# Minibinder edits against a Burkholderiales RelE/ParE family toxin

The target is a RelE/ParE family toxin from a type II toxin-antitoxin system of Burkholderiales. Its site is a helical surface where glutamates flank a hydrophobic patch.

Target sequence: MSRTLHLTESAEADLSEIWSYIAEEASEKTAQHFISKLQETCRKVLSFPEGQPARPLIASNLRVTFHGAYAIYYTYTEDTVYSVRVLHGARDISRIMAKGGFS

Starting 90-residue minibinder: MTEEQKEAVFAGLRRLRFRLGQFNESETLEEFAEAVERIIKSLARDLEELGASERDRKILEEAIETVKKNYKSPEDIYKAMTKFLKKLLQ

This is the structural model for those sequences.
Amino acid sequence: MSRTLHLTESAEADLSEIWSYIAEEASEKTAQHFISKLQETCRKVLSFPEGQPARPLIASNLRVTFHGAYAIYYTYTEDTVYSVRVLHGARDISRIMAKGGFS
Amino acid sequence: MTEEQKEAVFAGLRRLRFRLGQFNESETLEEFAEAVERIIKSLARDLEELGASERDRKILEEAIETVKKNYKSPEDIYKAMTKFLKKLLQ
């Protein structure tokens, strides 16, 4: 039995901004390829989601995995991994937390 | 329309374009239409918080009413919904 991957509304919005940025800077093909790699990285955690670094100072069951400079923040249950945010690693996490960006 | 409202509409347009690119053979047209409907409803909520006019509300209500009707492809849904959102900017 395997888990499913669910993108929250915030994670979808994050991906749309990343896609649009890359499409403008390079091409839609390059943007789609990169998004596919982010999604592939998300799927790799489904079998063992507790195996990635925890971020308990942000939220108690929050974990993070990486693709390049992008941090993929997620929570999980027995059945589901919830991708919560996808952020460039240079982003100020404290500032995003202050605005409720991980809720 | 304020600059903040325009920014919300542009973000919605970016979400529509991104969502079209994610459509694949594992997803039905109905599932795609439901995903697009959620995007439009999210924009409607954002604009309502930002003080949307009755005109803007009616444009979005019509978009929501039509998103699942009689389209043959994801591209048709995308084009139709993009047209509604661009009306907000006029």

Structures and outcomes here are computed, so everything said about binding is prediction rather than measurement.

The starting binder engages mainly through helix 1. Its Phe18 rests on the patch formed by target Leu15, Ser16, Trp19 and Ile35. Binder Arg14, Arg15 and Arg17, with Arg45 from helix 2, form salt bridges to target glutamates, and binder Gln22 hydrogen-bonds to target Gln32. Each mutant is made from, and compared with, the incumbent, the best design so far.

## Arginine in place of Ala11

With arginine in place of Ala11 in helix 1, predicted affinity is about the same. Both side chains only graze target Glu17, so the added charge finds no salt bridge. The starting design remains the incumbent.

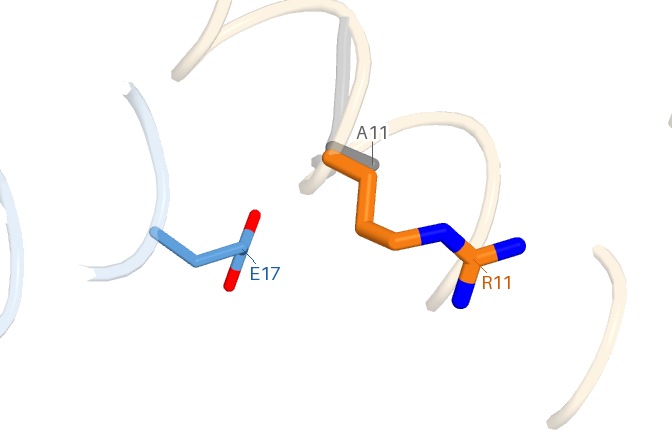
Arginine (orange) in place of binder Ala11 (gray), with target Glu17 (blue). Dashes in these pictures mark polar contacts in a single prediction; the text goes by what most predictions agree on, which may be fewer bonds.

## Lysine in place of Glu65

Lysine in place of Glu65 leaves the modelled interaction essentially unchanged and is not kept. Neither residue makes steady contact with the target from this helix 3 position, which probably explains why reversing the charge matters little.

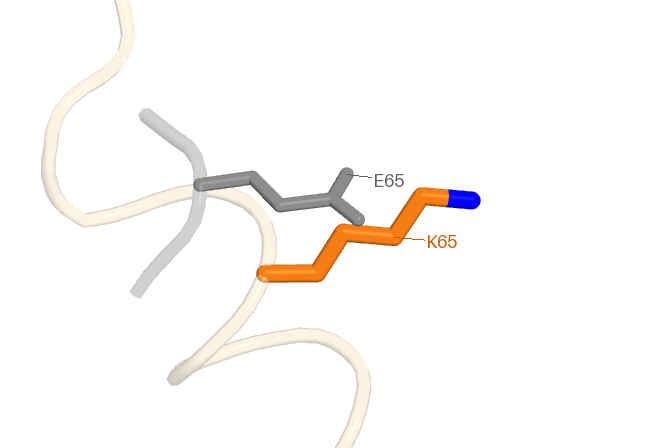
Lysine in place of binder Glu65, with no target residue near enough to draw.

## Histidine in place of Arg15

Predicted affinity rises with histidine in place of Arg15 in helix 1. The arginine forms salt bridges with target Glu9 and Glu12, whereas histidine hydrogen-bonds to Glu12 and lies against Glu12, Ala13 and Ser16. The compact ring's fit against the target helix may outweigh the lost charge pairing. This mutant becomes the incumbent.

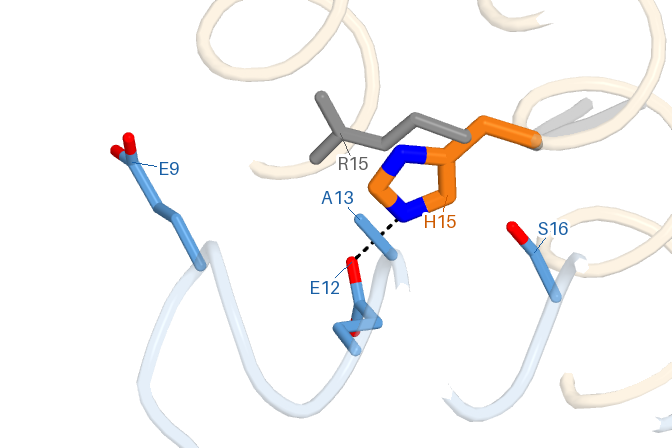
Histidine in place of binder Arg15, with target Glu9, Glu12, Ala13 and Ser16.

## Serine in place of His15

Serine in place of His15 makes the modelled interaction much weaker, so histidine stays. The mutant cannot be placed reliably on the target. Serine can form hydrogen bonds, but is probably too short to reach target Glu12 while covering Ala13 and Ser16.

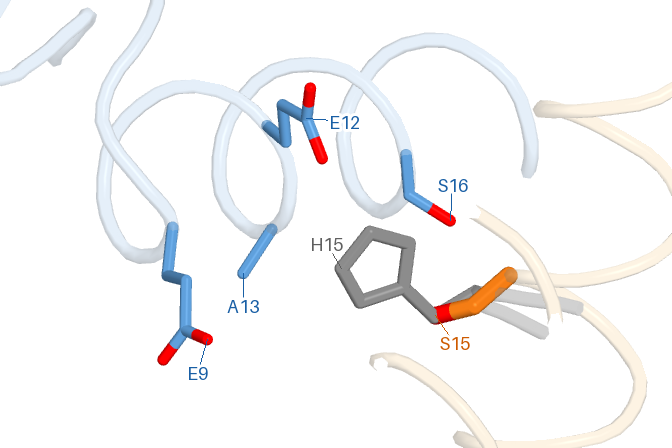
Serine in place of binder His15, with target Glu9, Glu12, Ala13 and Ser16.

## Arginine in place of Ala11, alongside His15

On the His15 incumbent, arginine in place of Ala11 again leaves predicted affinity about level. Contact with target Glu17 is marginal before and after, and alanine is retained.

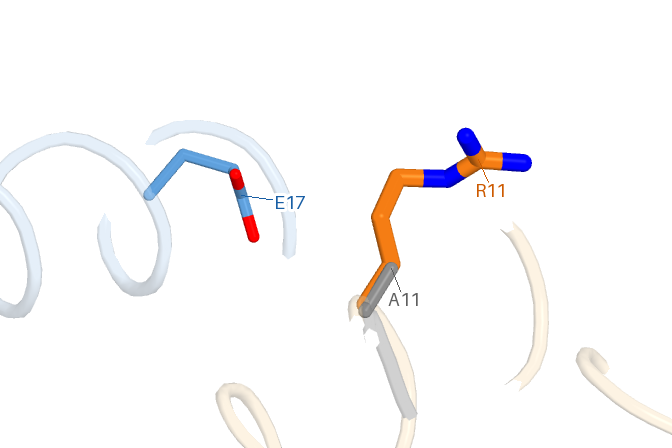
Arginine in place of binder Ala11, with target Glu17.

## Glycine in place of Phe18

Predicted affinity falls sharply with glycine in place of Phe18, and the edit is dropped. The phenyl ring reaches from helix 1 to target Leu15, Ser16, Trp19 and Ile35; without it, the binding mode is uncertain. Glycine presumably leaves this patch uncovered and may also loosen the helix.

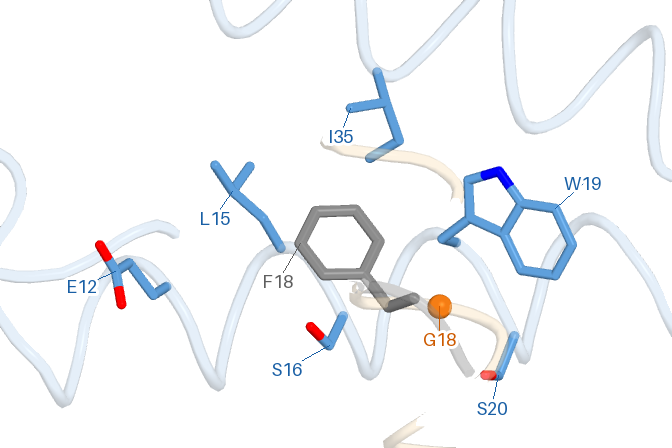
Glycine in place of binder Phe18, with target Glu12, Leu15, Ser16, Trp19, Ser20 and Ile35.

## Alanine in place of Gly21

With alanine in place of Gly21 in helix 1, the modelled interaction gets stronger. Glycine only brushes target Gln32, while alanine's methyl group settles against target Trp19. The added nonpolar contact is a likely reason, and alanine's greater preference for helices may contribute. The incumbent now carries His15 and Ala21.

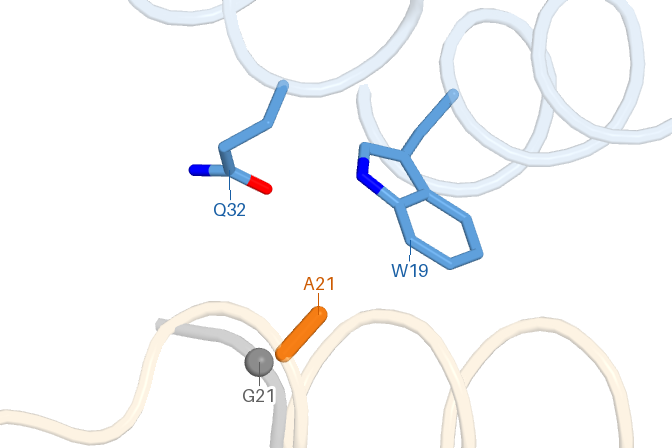
Alanine in place of binder Gly21, with target Trp19 and Gln32.

## Arginine in place of His15

Arginine in place of His15, a return to the starting residue, makes little difference to predicted affinity. The hydrogen bond to target Glu12 gives way to a salt bridge with Glu9, and binder Ser42 gains a hydrogen bond to that same Glu9. Unlike in the starting design, arginine also lies against target Ala13 and Ser16, so covering that surface may matter more than having a ring. The incumbent keeps His15.

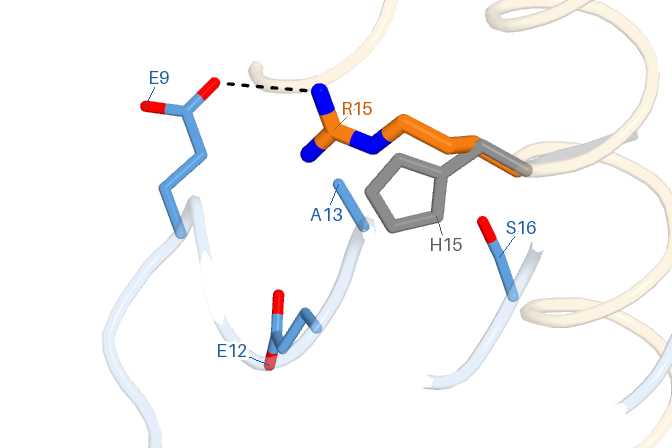
Arginine in place of binder His15, with target Glu9, Glu12, Ala13 and Ser16.

## Asparagine in place of Ser42

The modelled interaction holds steady with asparagine in place of Ser42 in helix 2. Serine scarcely reaches target Glu9, whereas asparagine hydrogen-bonds to it. Such a bond may do little more than replace one to water, and the edit is not carried forward.

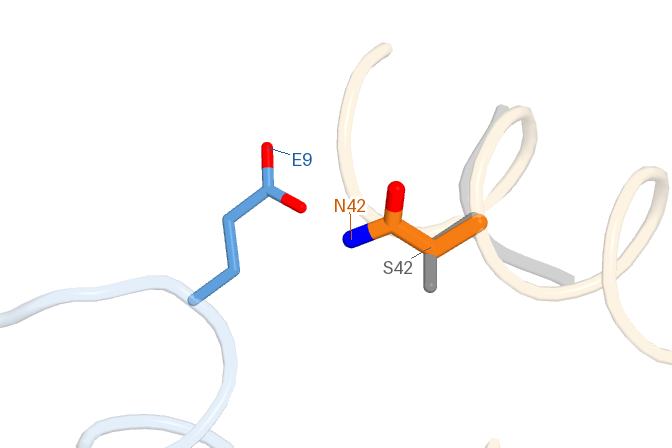
Asparagine in place of binder Ser42, with target Glu9.

## Alanine in place of Ser42

Alanine in place of Ser42 leaves predicted affinity roughly where it is. Like serine, it makes only glancing contact with target Glu9, suggesting that the hydroxyl contributes little. Serine stays.

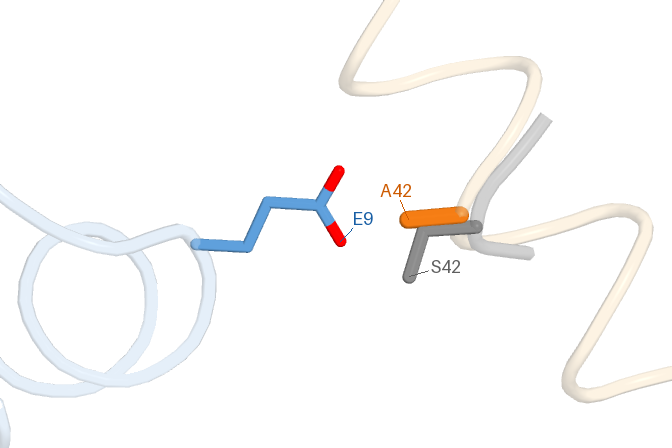
Alanine in place of binder Ser42, with target Glu9.

## Threonine in place of Gln22

With threonine in place of Gln22 in helix 1, the modelled interaction gets far weaker. The hydrogen bond to target Gln32 dwindles to a faint contact. The shorter, branched threonine probably lacks the reach of glutamine, which is retained.

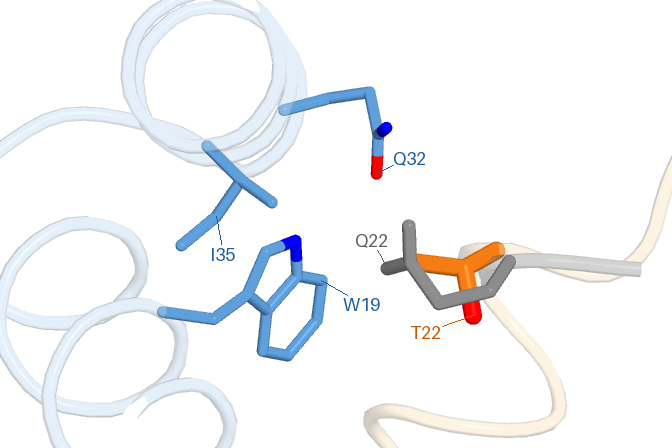
Threonine in place of binder Gln22, with target Trp19, Gln32 and Ile35.

## Threonine in place of Arg17

Threonine in place of Arg17 in helix 1 brings a steep fall in predicted affinity and is discarded. Arginine lies along target Trp19 and forms a salt bridge with Glu28. The mutant has no dependable bound arrangement, plausibly because threonine offers neither the length nor the charge.

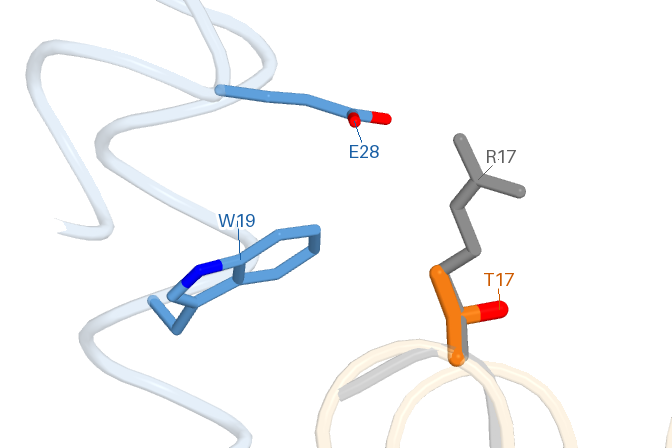
Threonine in place of binder Arg17, overlaid on the incumbent's pose, with target Trp19 and Glu28.

## Glutamine in place of Glu61

Predicted affinity hardly moves with glutamine in place of Glu61. This helix 3 position has no lasting contact with the target, charged or neutral, and the incumbent stands.

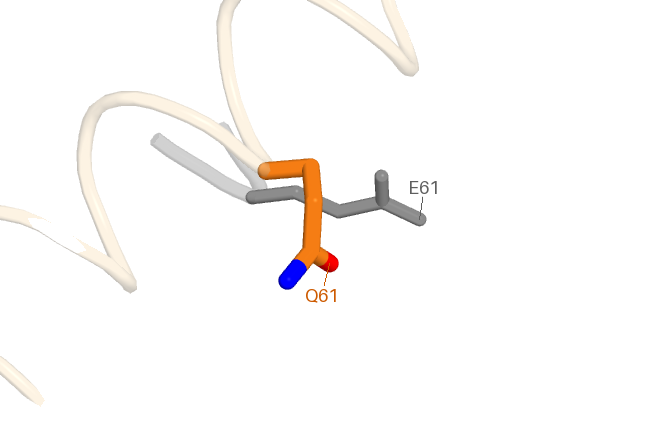
Glutamine in place of binder Glu61, with no target residue near enough to draw.

## Histidine in place of Arg14

Histidine in place of Arg14 in helix 1 makes the modelled interaction far weaker. Arginine rests against target Glu17 and Ser20 and pairs with the charge of Glu17, while the mutant's placement is uncertain. Shorter and mostly neutral, histidine probably cannot replace that salt bridge, and Arg14 stays.

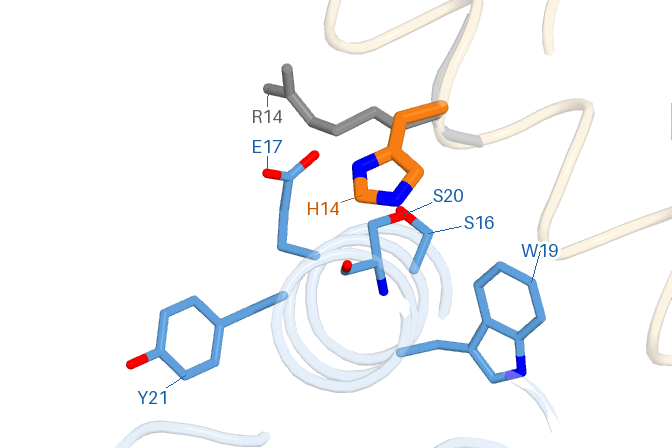
Histidine in place of binder Arg14, overlaid on the incumbent's pose, with target Ser16, Glu17, Trp19, Ser20 and Tyr21.

## Methionine in place of Arg17

With methionine in place of Arg17, predicted affinity falls a long way. Methionine preserves contact with target Trp19 but loses the salt bridge to Glu28. Together with the threonine mutant, this suggests that packing alone is insufficient here and the charge matters. Arginine is kept.

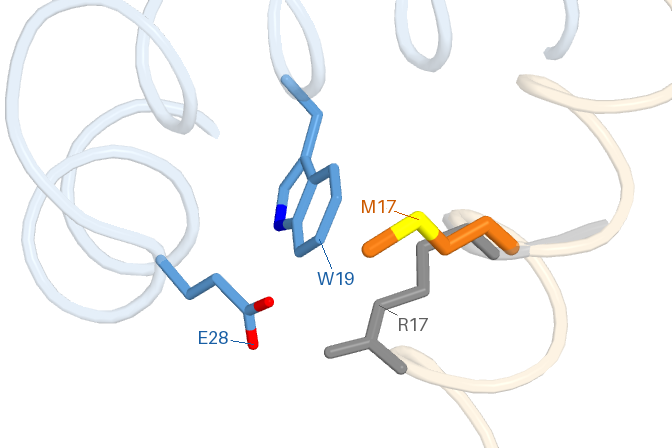
Methionine in place of binder Arg17, with target Trp19 and Glu28.

## Arginine in place of Phe18

The modelled interaction gets much weaker with arginine in place of Phe18, so phenylalanine remains. No convincing bound geometry emerges. A charged group probably suits target Leu15, Trp19 and Ile35 poorly; with the glycine result, this points to a need for nonpolar bulk.

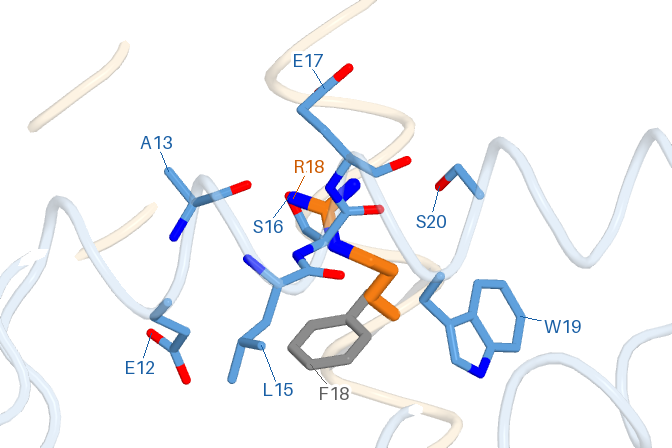
Arginine in place of binder Phe18, overlaid on the incumbent's pose, with target residues including Leu15, Ser16 and Trp19.

## Tyrosine in place of Arg19

Tyrosine in place of Arg19 in helix 1 causes a large fall in predicted affinity and is not adopted. In the incumbent, this arginine forms a salt bridge with target Glu12. Tyrosine makes a hydrogen bond there instead, and binder His15 loses its own bond to Glu12. Both the missing charge and the disturbed neighbour may contribute.

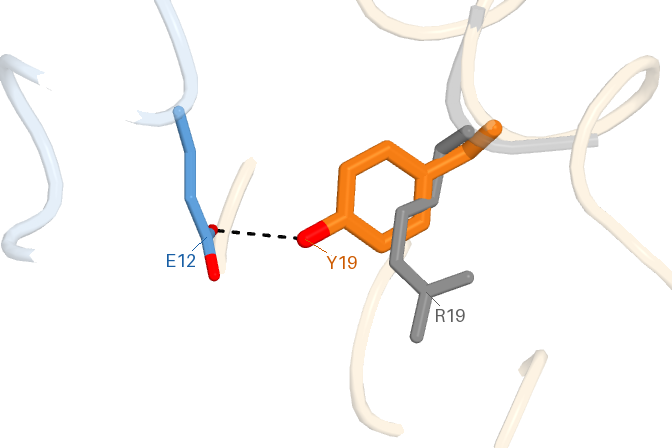
Tyrosine in place of binder Arg19, with target Glu12.

## The design with His15 and Ala21

The best design carries histidine in place of Arg15 and alanine in place of Gly21. Its modelled interaction is far stronger than that of the starting design, and its interface is predicted with confidence.

Final sequence: MTEEQKEAVFAGLRHLRFRLAQFNESETLEEFAEAVERIIKSLARDLEELGASERDRKILEEAIETVKKNYKSPEDIYKAMTKFLKKLLQ

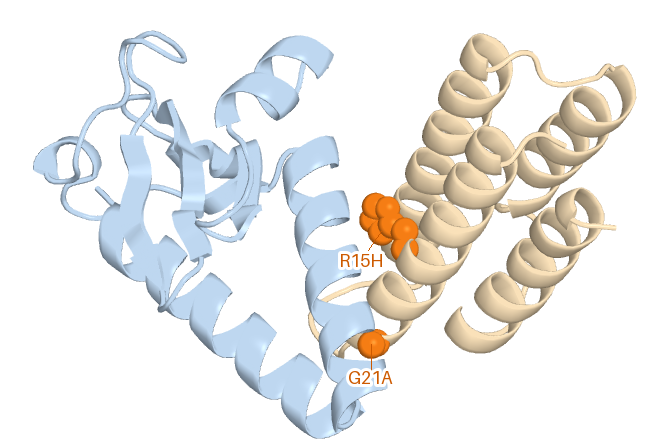
The final complex, with the target pale blue, the binder pale orange and binder His15 and Ala21 as orange spheres.

## What this target wants from a binder

The predictions favor a helix that covers the patch around target Trp19, with a large nonpolar side chain, phenylalanine, at binder position 18 and a small one, alanine, at 21. Around these they favor long, positive side chains: binder Arg14, Arg17 and Arg19 pair with target Glu17, Glu28 and Glu12, respectively. Binder Arg45 pairs with target Glu9, though no mutant tests its importance.

Binder position 15 appears to need a polar side chain large enough to cover target Ala13 and Ser16; histidine serves, and arginine does about as well once Ala21 is present. Position 22 favors glutamine's reach to target Gln32.

The predictions argue against replacing binder Arg14, Arg17 or Arg19 with neutral residues, putting short side chains at 15 or 22, and stripping or charging position 18. The edits tried at binder positions 11, 42, 61 and 65 offer no clear predicted gain, even where one adds a hydrogen bond.